# Sequence variants of a minibinder against a bacterial DUF1844 protein

The target is a bacterial DUF1844 domain-containing protein.

Target sequence: MDNYQNKNLNEEQQEQLLFMMLIQQHQQIAMMGMGKLQNPATEQMEKDLSSAKYAIDTLGMLKKYTKGNLGKEASDYLEQTLTNLRLNYAEESKNAKQDEAEAGQEDNNKEDA

Starting binder sequence: MLAKLFMATARQNFKTQIDDYRERYKDDPEEFEKQAKLSEKNHKTHMDELEEYKANEEAEEAAANQ

Folding the sequences together gives this model.
Amino acid sequence: MDNYQNKNLNEEQQEQLLFMMLIQQHQQIAMMGMGKLQNPATEQMEKDLSSAKYAIDTLGMLKKYTKGNLGKEASDYLEQTLTNLRLNYAEESKNAKQDEAEAGQEDNNKEDA
Amino acid sequence: MLAKLFMATARQNFKTQIDDYRERYKDDPEEFEKQAKLSEKNHKTHMDELEEYKANEEAEEAAANQ
Repeated sequence: MDNYQNKNLNEEQQEQLLFMMLIQQHQQIAMMGMGKLQNPATEQMEKDLSSAKYAIDTLGMLKKYTKGNLGKEASDYLEQTLTNLRLNYAEESKNAKQDEAEAGQEDNNKEDA
Repeated sequence: MLAKLFMATARQNFKTQIDDYRERYKDDPEEFEKQAKLSEKNHKTHMDELEEYKANEEAEEAAANQ
């Protein structure tokens, strides 16, 4: 049984660190999939809304499974992050459909109908 | 070493989140401040945990070199 400061973060601090990193990773995956953050490993801004949705759904599962176990600030942050990502996902889903319709650069003015 | 990579990730996510809030709440400065304050507080807590992790890495390396 290690002391709180002997070599590593204590177990609670380590779990908090892992949880925050898990949120950060899925937020990053979602934003990259929505084209709002460049993936440095690929050098391309290829959208993958299915991957973004999966990352967002994973955060939703984490919110449900950790209910009652997070401090208010961490719980509010996770909910804030989910709300923001879901709004971005809805916007990017609409943009993807519009971009698909305009992929040939053909219709510059047809959307006023 | 891992701490430095995680800090860079956390900083990028924080910046992206604040930029999104700045645009989303540009007509509601009270709501922007509320959302940004929550994000900033959680970012600071996370960075403090990463700094502690980094300090432990450096202490272990110094002991191994001595």

All structures and binding effects described here, however plausible, are computed predictions rather than measurements.

## The C-terminal stretch of binder helix 2

E52R reverses a charge on helix 2 of the starting binder, which has no reliable placement on the target. With E52R, the modelled complex seems more loosely bound. The variant cannot be placed reliably either, so no contacts explain the difference. The starting design remains the parent sequence, meaning the best so far and the basis for the next variant.

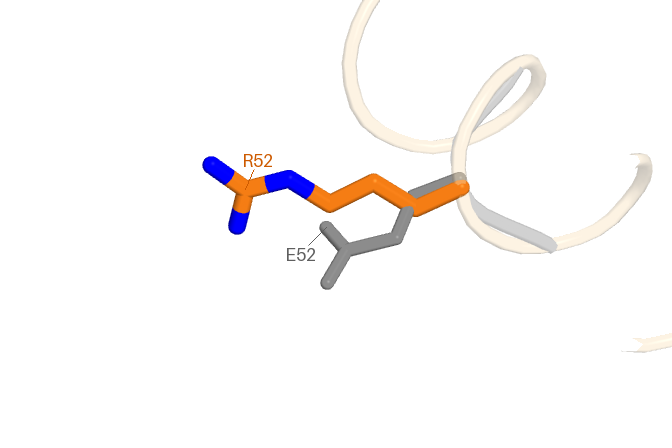
E52R, with the starting binder laid onto the variant's pose, the old side chain gray and the new one orange; target residues, blue in close-ups, are too distant to appear here. Only one of the repeated predictions is pictured each time, with dashes for its possible hydrogen bonds; the text counts only contacts that most of the models share.

E49L replaces another helix 2 glutamate, again one with no assignable contacts. This variant is predicted to bind far more strongly than the parent sequence. The binder now adopts a defined position, with L49 against target Q16 and L17. Leucine probably suits this spot because it can cover nonpolar surface without the cost of burying a charge. E49L is carried forward.

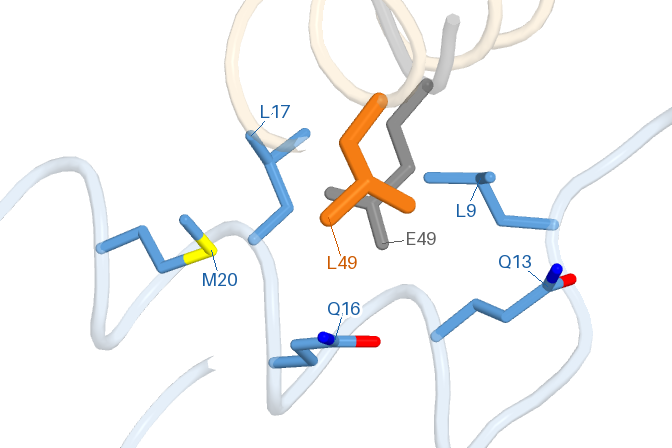
E49L, shown with target L9, Q13, Q16, L17 and M20.

Y53L, one helical turn further along, replaces a tyrosine that rests on target L17. The predicted binding outlook is positive. L53 keeps that contact and adds target M21, suggesting that a compact aliphatic side chain fits this hydrophobic patch better than a hydroxyl-bearing ring. Y53L joins the parent sequence.

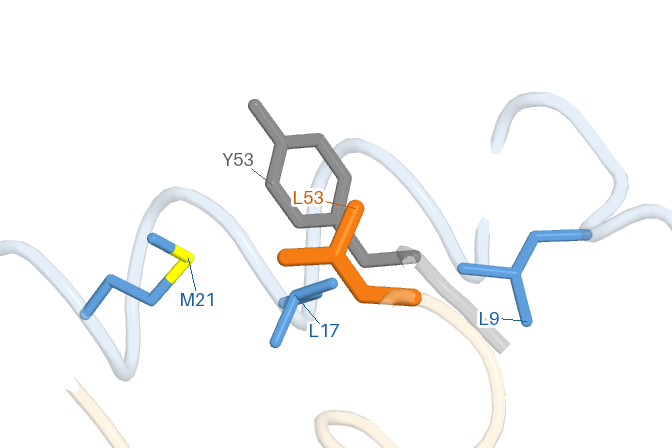
Y53L, shown with target L9, L17 and M21.

## Polar contacts and the edges of the interface

R24E/S39A alters both helices. Binder R24 lies against target L87, hydrogen-bonds to N88 and forms a salt bridge with E91, while binder S39 shares a backbone hydrogen bond with target Q80. For this pair, binding is expected to fall sharply. A39 keeps the backbone bond, but E24 only grazes target L87. Losing the arginine's polar contacts is the likelier cause, although the mutations are not separated here.

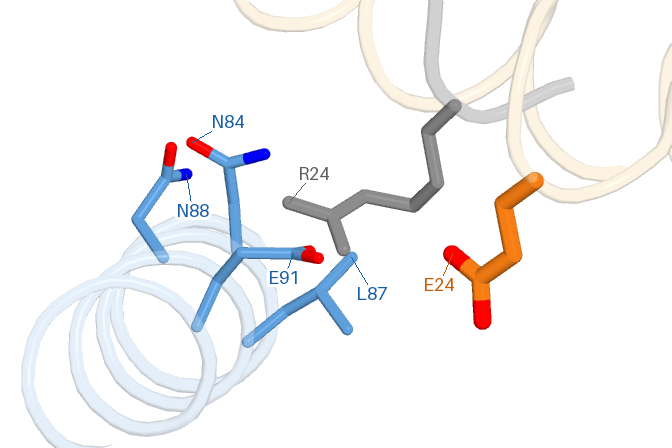
R24E, shown with target N84, L87, N88 and E91.

T16E/L49F changes a helix 1 threonine that touches target M31 and K36, along with the leucine on target Q16 and L17. With both mutations, the modelled complex seems much more loosely bound. The binder no longer has a dependable placement, so contacts cannot show whether the new charge, the larger ring or their combination is responsible.

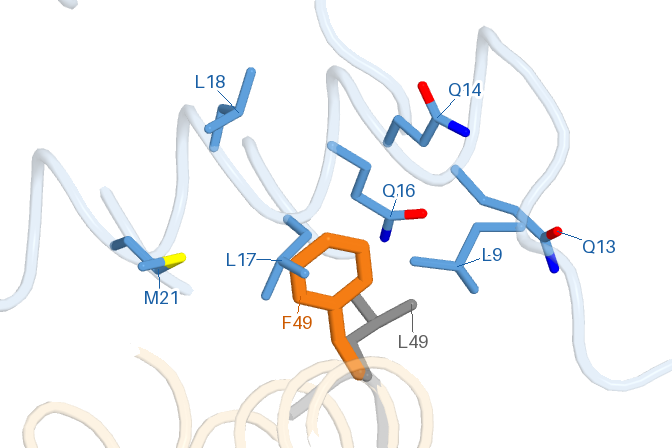
L49F, with the variant laid onto the earlier design's pose, among target residues including L9, Q13, Q16, L17 and M21.

E52L replaces a glutamate that, in the current parent sequence, leans on target L9. The variant is predicted to bind about as well as its parent. L52 touches the same residue, and added contacts elsewhere, from binder N13 to the target Q24 backbone and from binder L49 to target Q13, bring no clear benefit. The glutamate's methylene groups may already supply the packing available here, and E52 stays.

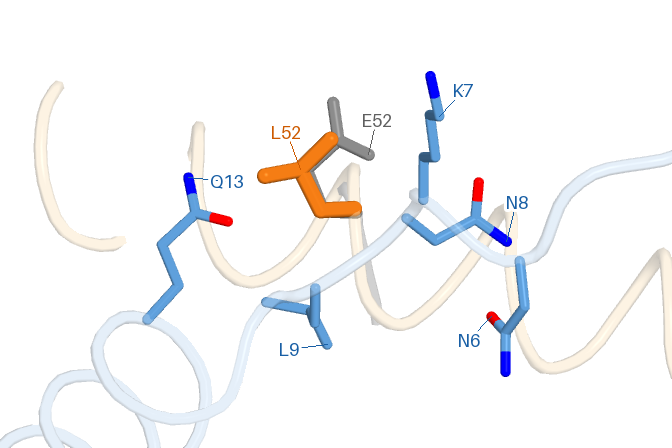
E52L, shown with target N6, K7, N8, L9 and Q13.

R24V removes the arginine that engages target L87, N88 and E91, this time with no accompanying mutation. The predicted binding outlook is strongly negative. V24 makes no persistent contact with the target. Valine is presumably too short to span the gap, and its side chain offers neither a charge nor a hydrogen-bond donor.

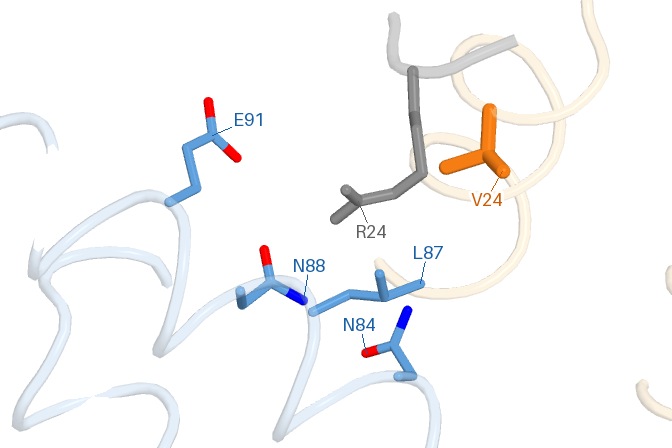
R24V, shown with target N84, L87, N88 and E91.

## The central faces of both binder helices

N42K replaces a helix 2 asparagine that sits against target Y77 and hydrogen-bonds to Q80. Binding is expected to fall steeply. K42 keeps both interactions and also reaches target D76, so the local contacts do not explain the result. On helix 1, however, L2 loses target M21, and F6 loses target Q25 and its backbone bond with Q24. The longer side chain may shift how the whole binder sits.

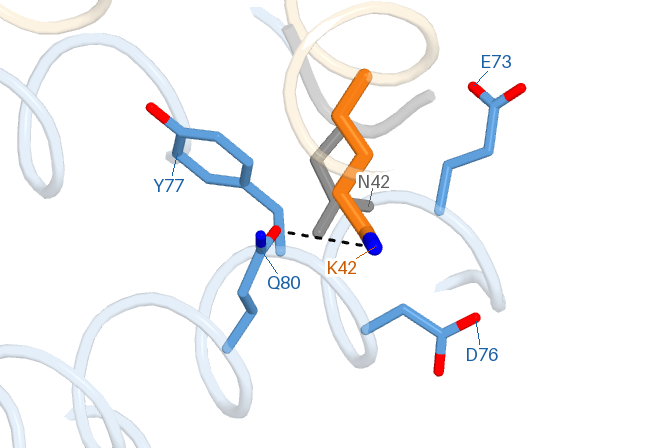
N42K, shown with target E73, D76, Y77 and Q80.

F6S removes a helix 1 ring that lies across target M21, Q24 and Q25. The variant is predicted to bind more weakly than the parent sequence. S6 retains only the backbone hydrogen bond with target Q24, and binder T9 loses its own bond to that residue. New hydrogen bonds from binder Q12 and N13 apparently cannot make up for the surface the ring covered.

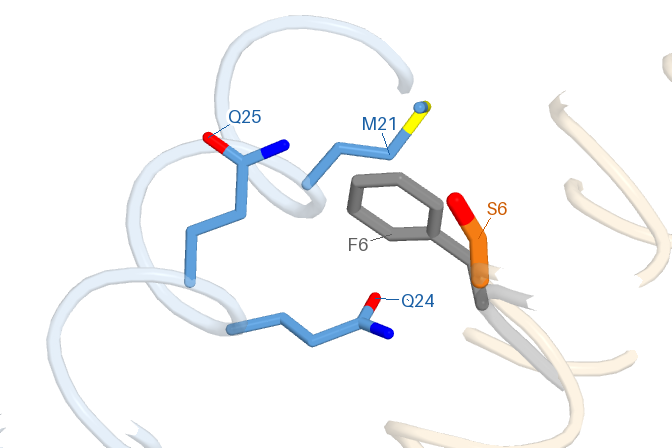
F6S, shown with target M21, Q24 and Q25.

N13L/N56Q changes an asparagine on helix 1 that hydrogen-bonds to target Q27 and one on helix 2 that touches the target loop residue N8. With this pair, the modelled complex seems more tightly bound. L13 gives up the hydrogen bond but nestles among target Q27, Q28, M31 and L37, whereas Q56 only brushes target N8 and Q14. Broader nonpolar packing at position 13 is a plausible explanation, though neither mutation is tested alone. Both enter the parent sequence.

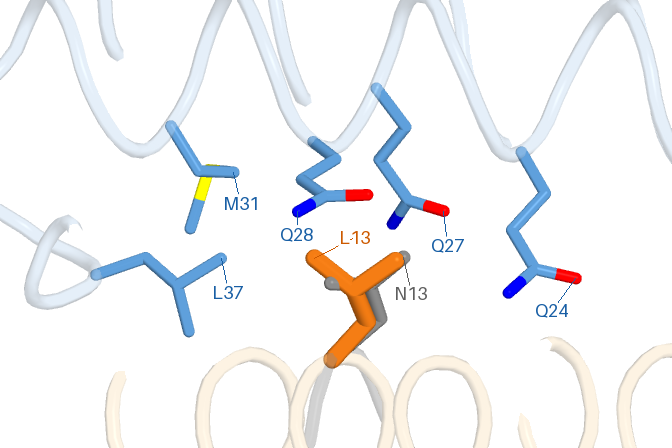
N13L, shown with target Q24, Q27, Q28, M31 and L37.

F6I/L49E replaces the ring on target M21, Q24 and Q25 and returns the leucine on target Q16 and L17 to glutamate. The predicted binding outlook is negative. I6 keeps the backbone bond, but its packing shrinks to target M21. E49 hydrogen-bonds to target Q16, yet leaves L17 and approaches the like charge of E73. Reduced packing and charge repulsion could both contribute.

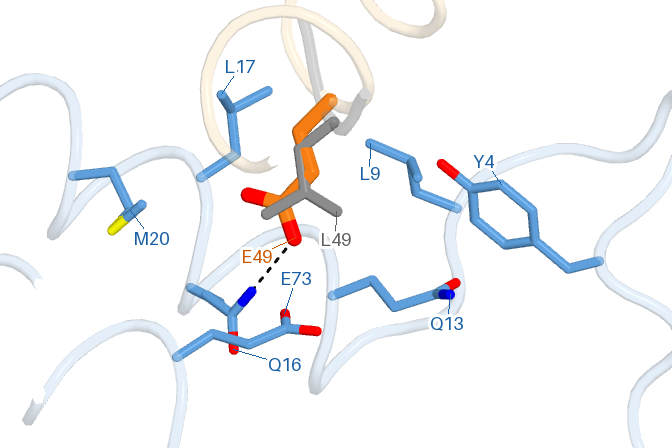
L49E, shown with target residues including Q13, Q16, L17, M20 and E73.

N42K/H46M alters the asparagine on target Y77 and Q80 together with a histidine that contacts target M20, M21 and Y77 and hydrogen-bonds to Q24. For this variant, binding is expected to fall. K42 touches only target Y77, while M46 lies against target M20, M21 and Q24 without a hydrogen bond. The loss of polar anchoring at both positions may matter, but lysine was already unfavorable alone, so the effect of H46M is unresolved.

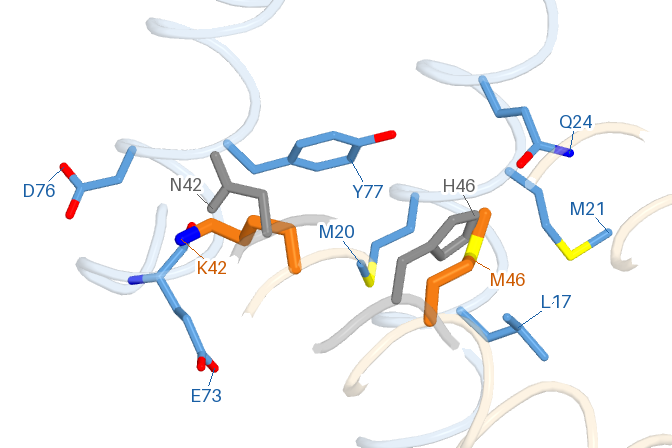
H46M and N42K, shown with target residues including M20, M21, Q24, D76 and Y77.

F6L puts leucine in place of the phenylalanine spanning target M21, Q24 and Q25. With F6L, the modelled complex seems far more loosely bound. L6 preserves the backbone bond but packs only against target M21, which binder L2 and L50 no longer reach. Binder R24 also loses its hydrogen bond to target N88. Hydrophobicity alone appears insufficient at position 6, where the flat ring may help seat neighboring residues.

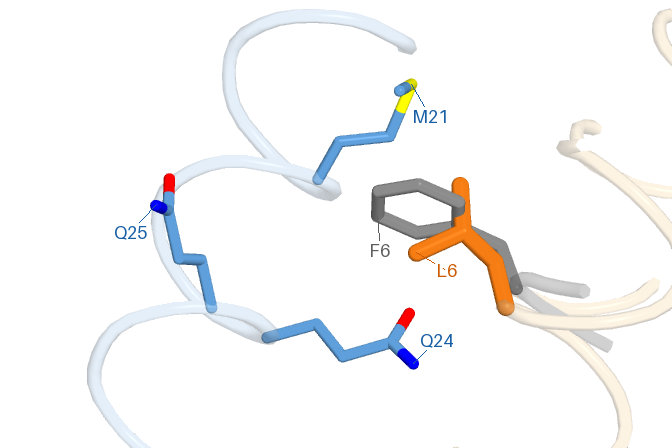
F6L, shown with target M21, Q24 and Q25.

F6I/L50F removes that same ring and introduces one at binder position 50, where leucine contacts target L17 and M21. The variant is predicted to bind much more weakly than the parent sequence. Packing narrows to target M21 for I6 and target L17 for F50, while binder L2 and H46 lose target M21 and Y77, respectively. A ring on helix 2 does not seem to substitute for the one on helix 1, although each mutation's share of the loss is unknown.

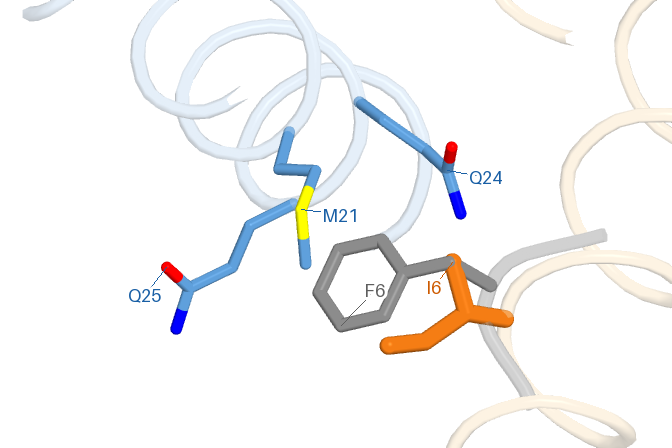
F6I, shown with target M21, Q24 and Q25.

## The flanks of the binding surface

R24S/L49Y changes the arginine bonded to target N88 and E91 and the leucine on target Q16 and L17. The predicted binding outlook is roughly neutral. S24 has no lasting target contact, whereas Y49 spreads over target Q13, L17 and M20 and hydrogen-bonds to Q16 and E73. Given the earlier cost of removing the arginine, tyrosine may be offsetting a loss, but it is not tested alone. The parent sequence is unchanged.

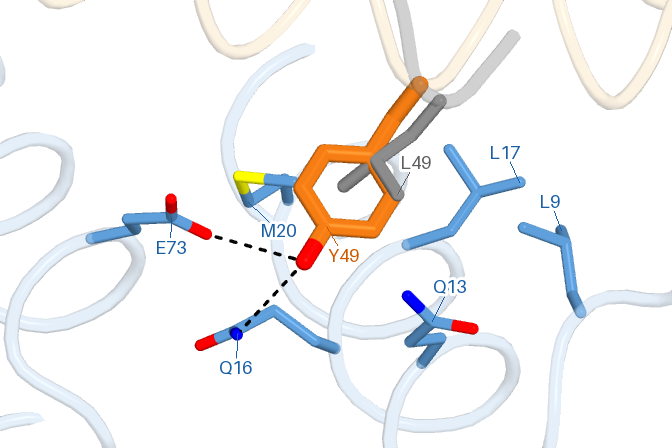
L49Y, shown with target L9, Q13, Q16, L17, M20 and E73.

T16L replaces a threonine that now only skims target M31, K36 and L37. For T16L, binding is expected to rise. L16 settles against target M31 and L37, and binder Q35 and S39 gain hydrogen bonds with target Q80, the latter through the backbone. Leucine's extra reach probably fills a nonpolar space between the target helix and its adjoining loop, one turn from binder L13. T16L is carried forward.

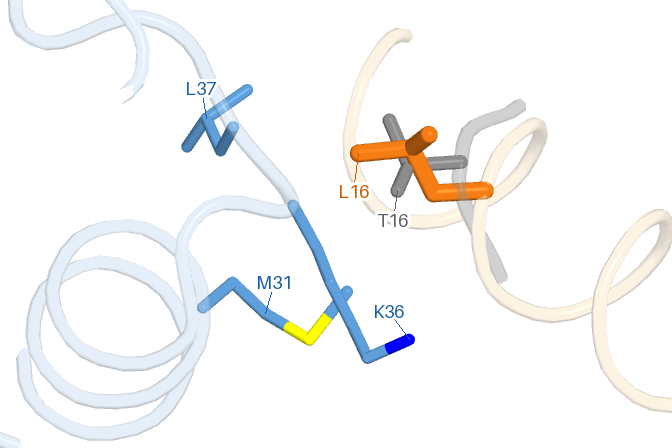
T16L, shown with target M31, K36 and L37.

## The target helix around Y77 and Q80

N42H places a ring where the binder's asparagine touches target Y77 and hydrogen-bonds to Q80. With N42H, the modelled complex seems more loosely bound. H42 contacts target D76 and Y77 and hydrogen-bonds to E73 instead of Q80, and binder S39 loses its backbone bond with Q80 too. As with lysine, a larger side chain may disturb a fit that suits the compact amide.

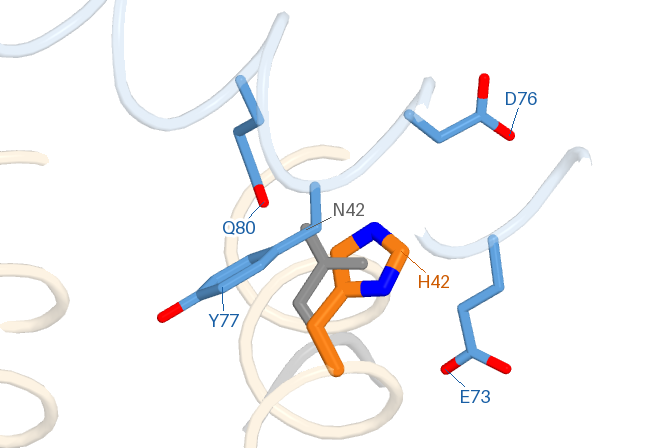
N42H, shown with target E73, D76, Y77 and Q80.

Y21L/N42H repeats that substitution beside target Y77 and Q80 and also replaces a helix 1 tyrosine resting on target N84. The variant is predicted to bind more weakly than the parent sequence. H42 again turns to target E73, and L21 finds no stable partner. Binder D20 loses its bond to target N84, while binder R24 gains one there but loses its salt bridge with target E91. Because N42H is unfavorable alone, any added cost of Y21L is uncertain.

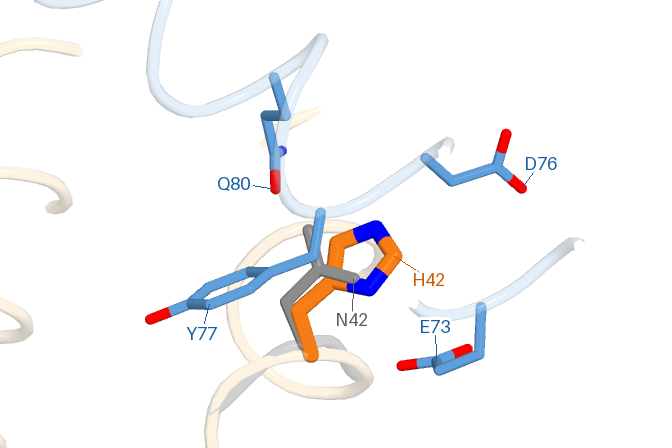
N42H in the Y21L/N42H variant, shown with target E73, D76, Y77 and Q80.

## The interface as a whole

The best design carries N13L/T16L/E49L/Y53L/N56Q. It has a confidently modelled interface and is predicted to bind far more strongly than the starting design.

Final binder sequence: MLAKLFMATARQLFKLQIDDYRERYKDDPEEFEKQAKLSEKNHKTHMDLLEELKAQEEAEEAAANQ

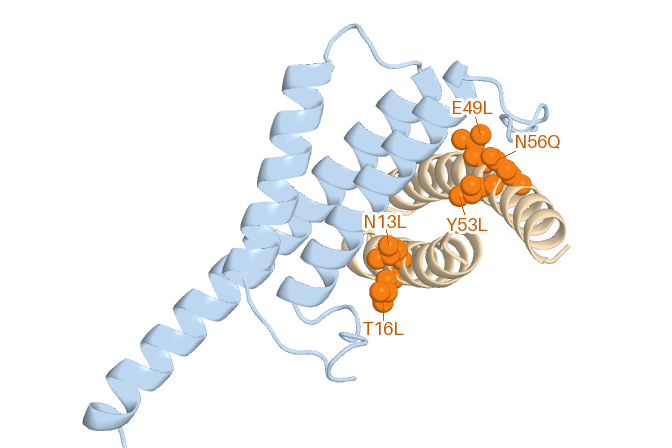
The whole final complex, with the target pale blue, the binder pale orange and side chains that differ from the start as orange spheres.

The predictions favor a binder that covers two nonpolar regions of this target. Leucines at binder positions 49, 50 and 53 cover the patch around target L17 and M21, joined by binder L2 and the ring of F6. Leucines at 13 and 16 cover the region around target M31 and L37. Tyrosine may be an alternative at 49, while position 52 gains nothing evident from leucine.

Along the target's other helix, the predictions favor specific polar side chains: a compact asparagine at 42 for target Y77 and Q80, and a long, positively charged arginine at 24 for target N88 and E91. Binder D20 and H46 add hydrogen bonds, though their individual contributions are untested.

The changes predicted to be worth avoiding are glutamate at 49, serine or an aliphatic residue in place of the ring at 6, larger residues such as lysine or histidine at 42, and loss of the arginine at 24 without compensating contacts elsewhere.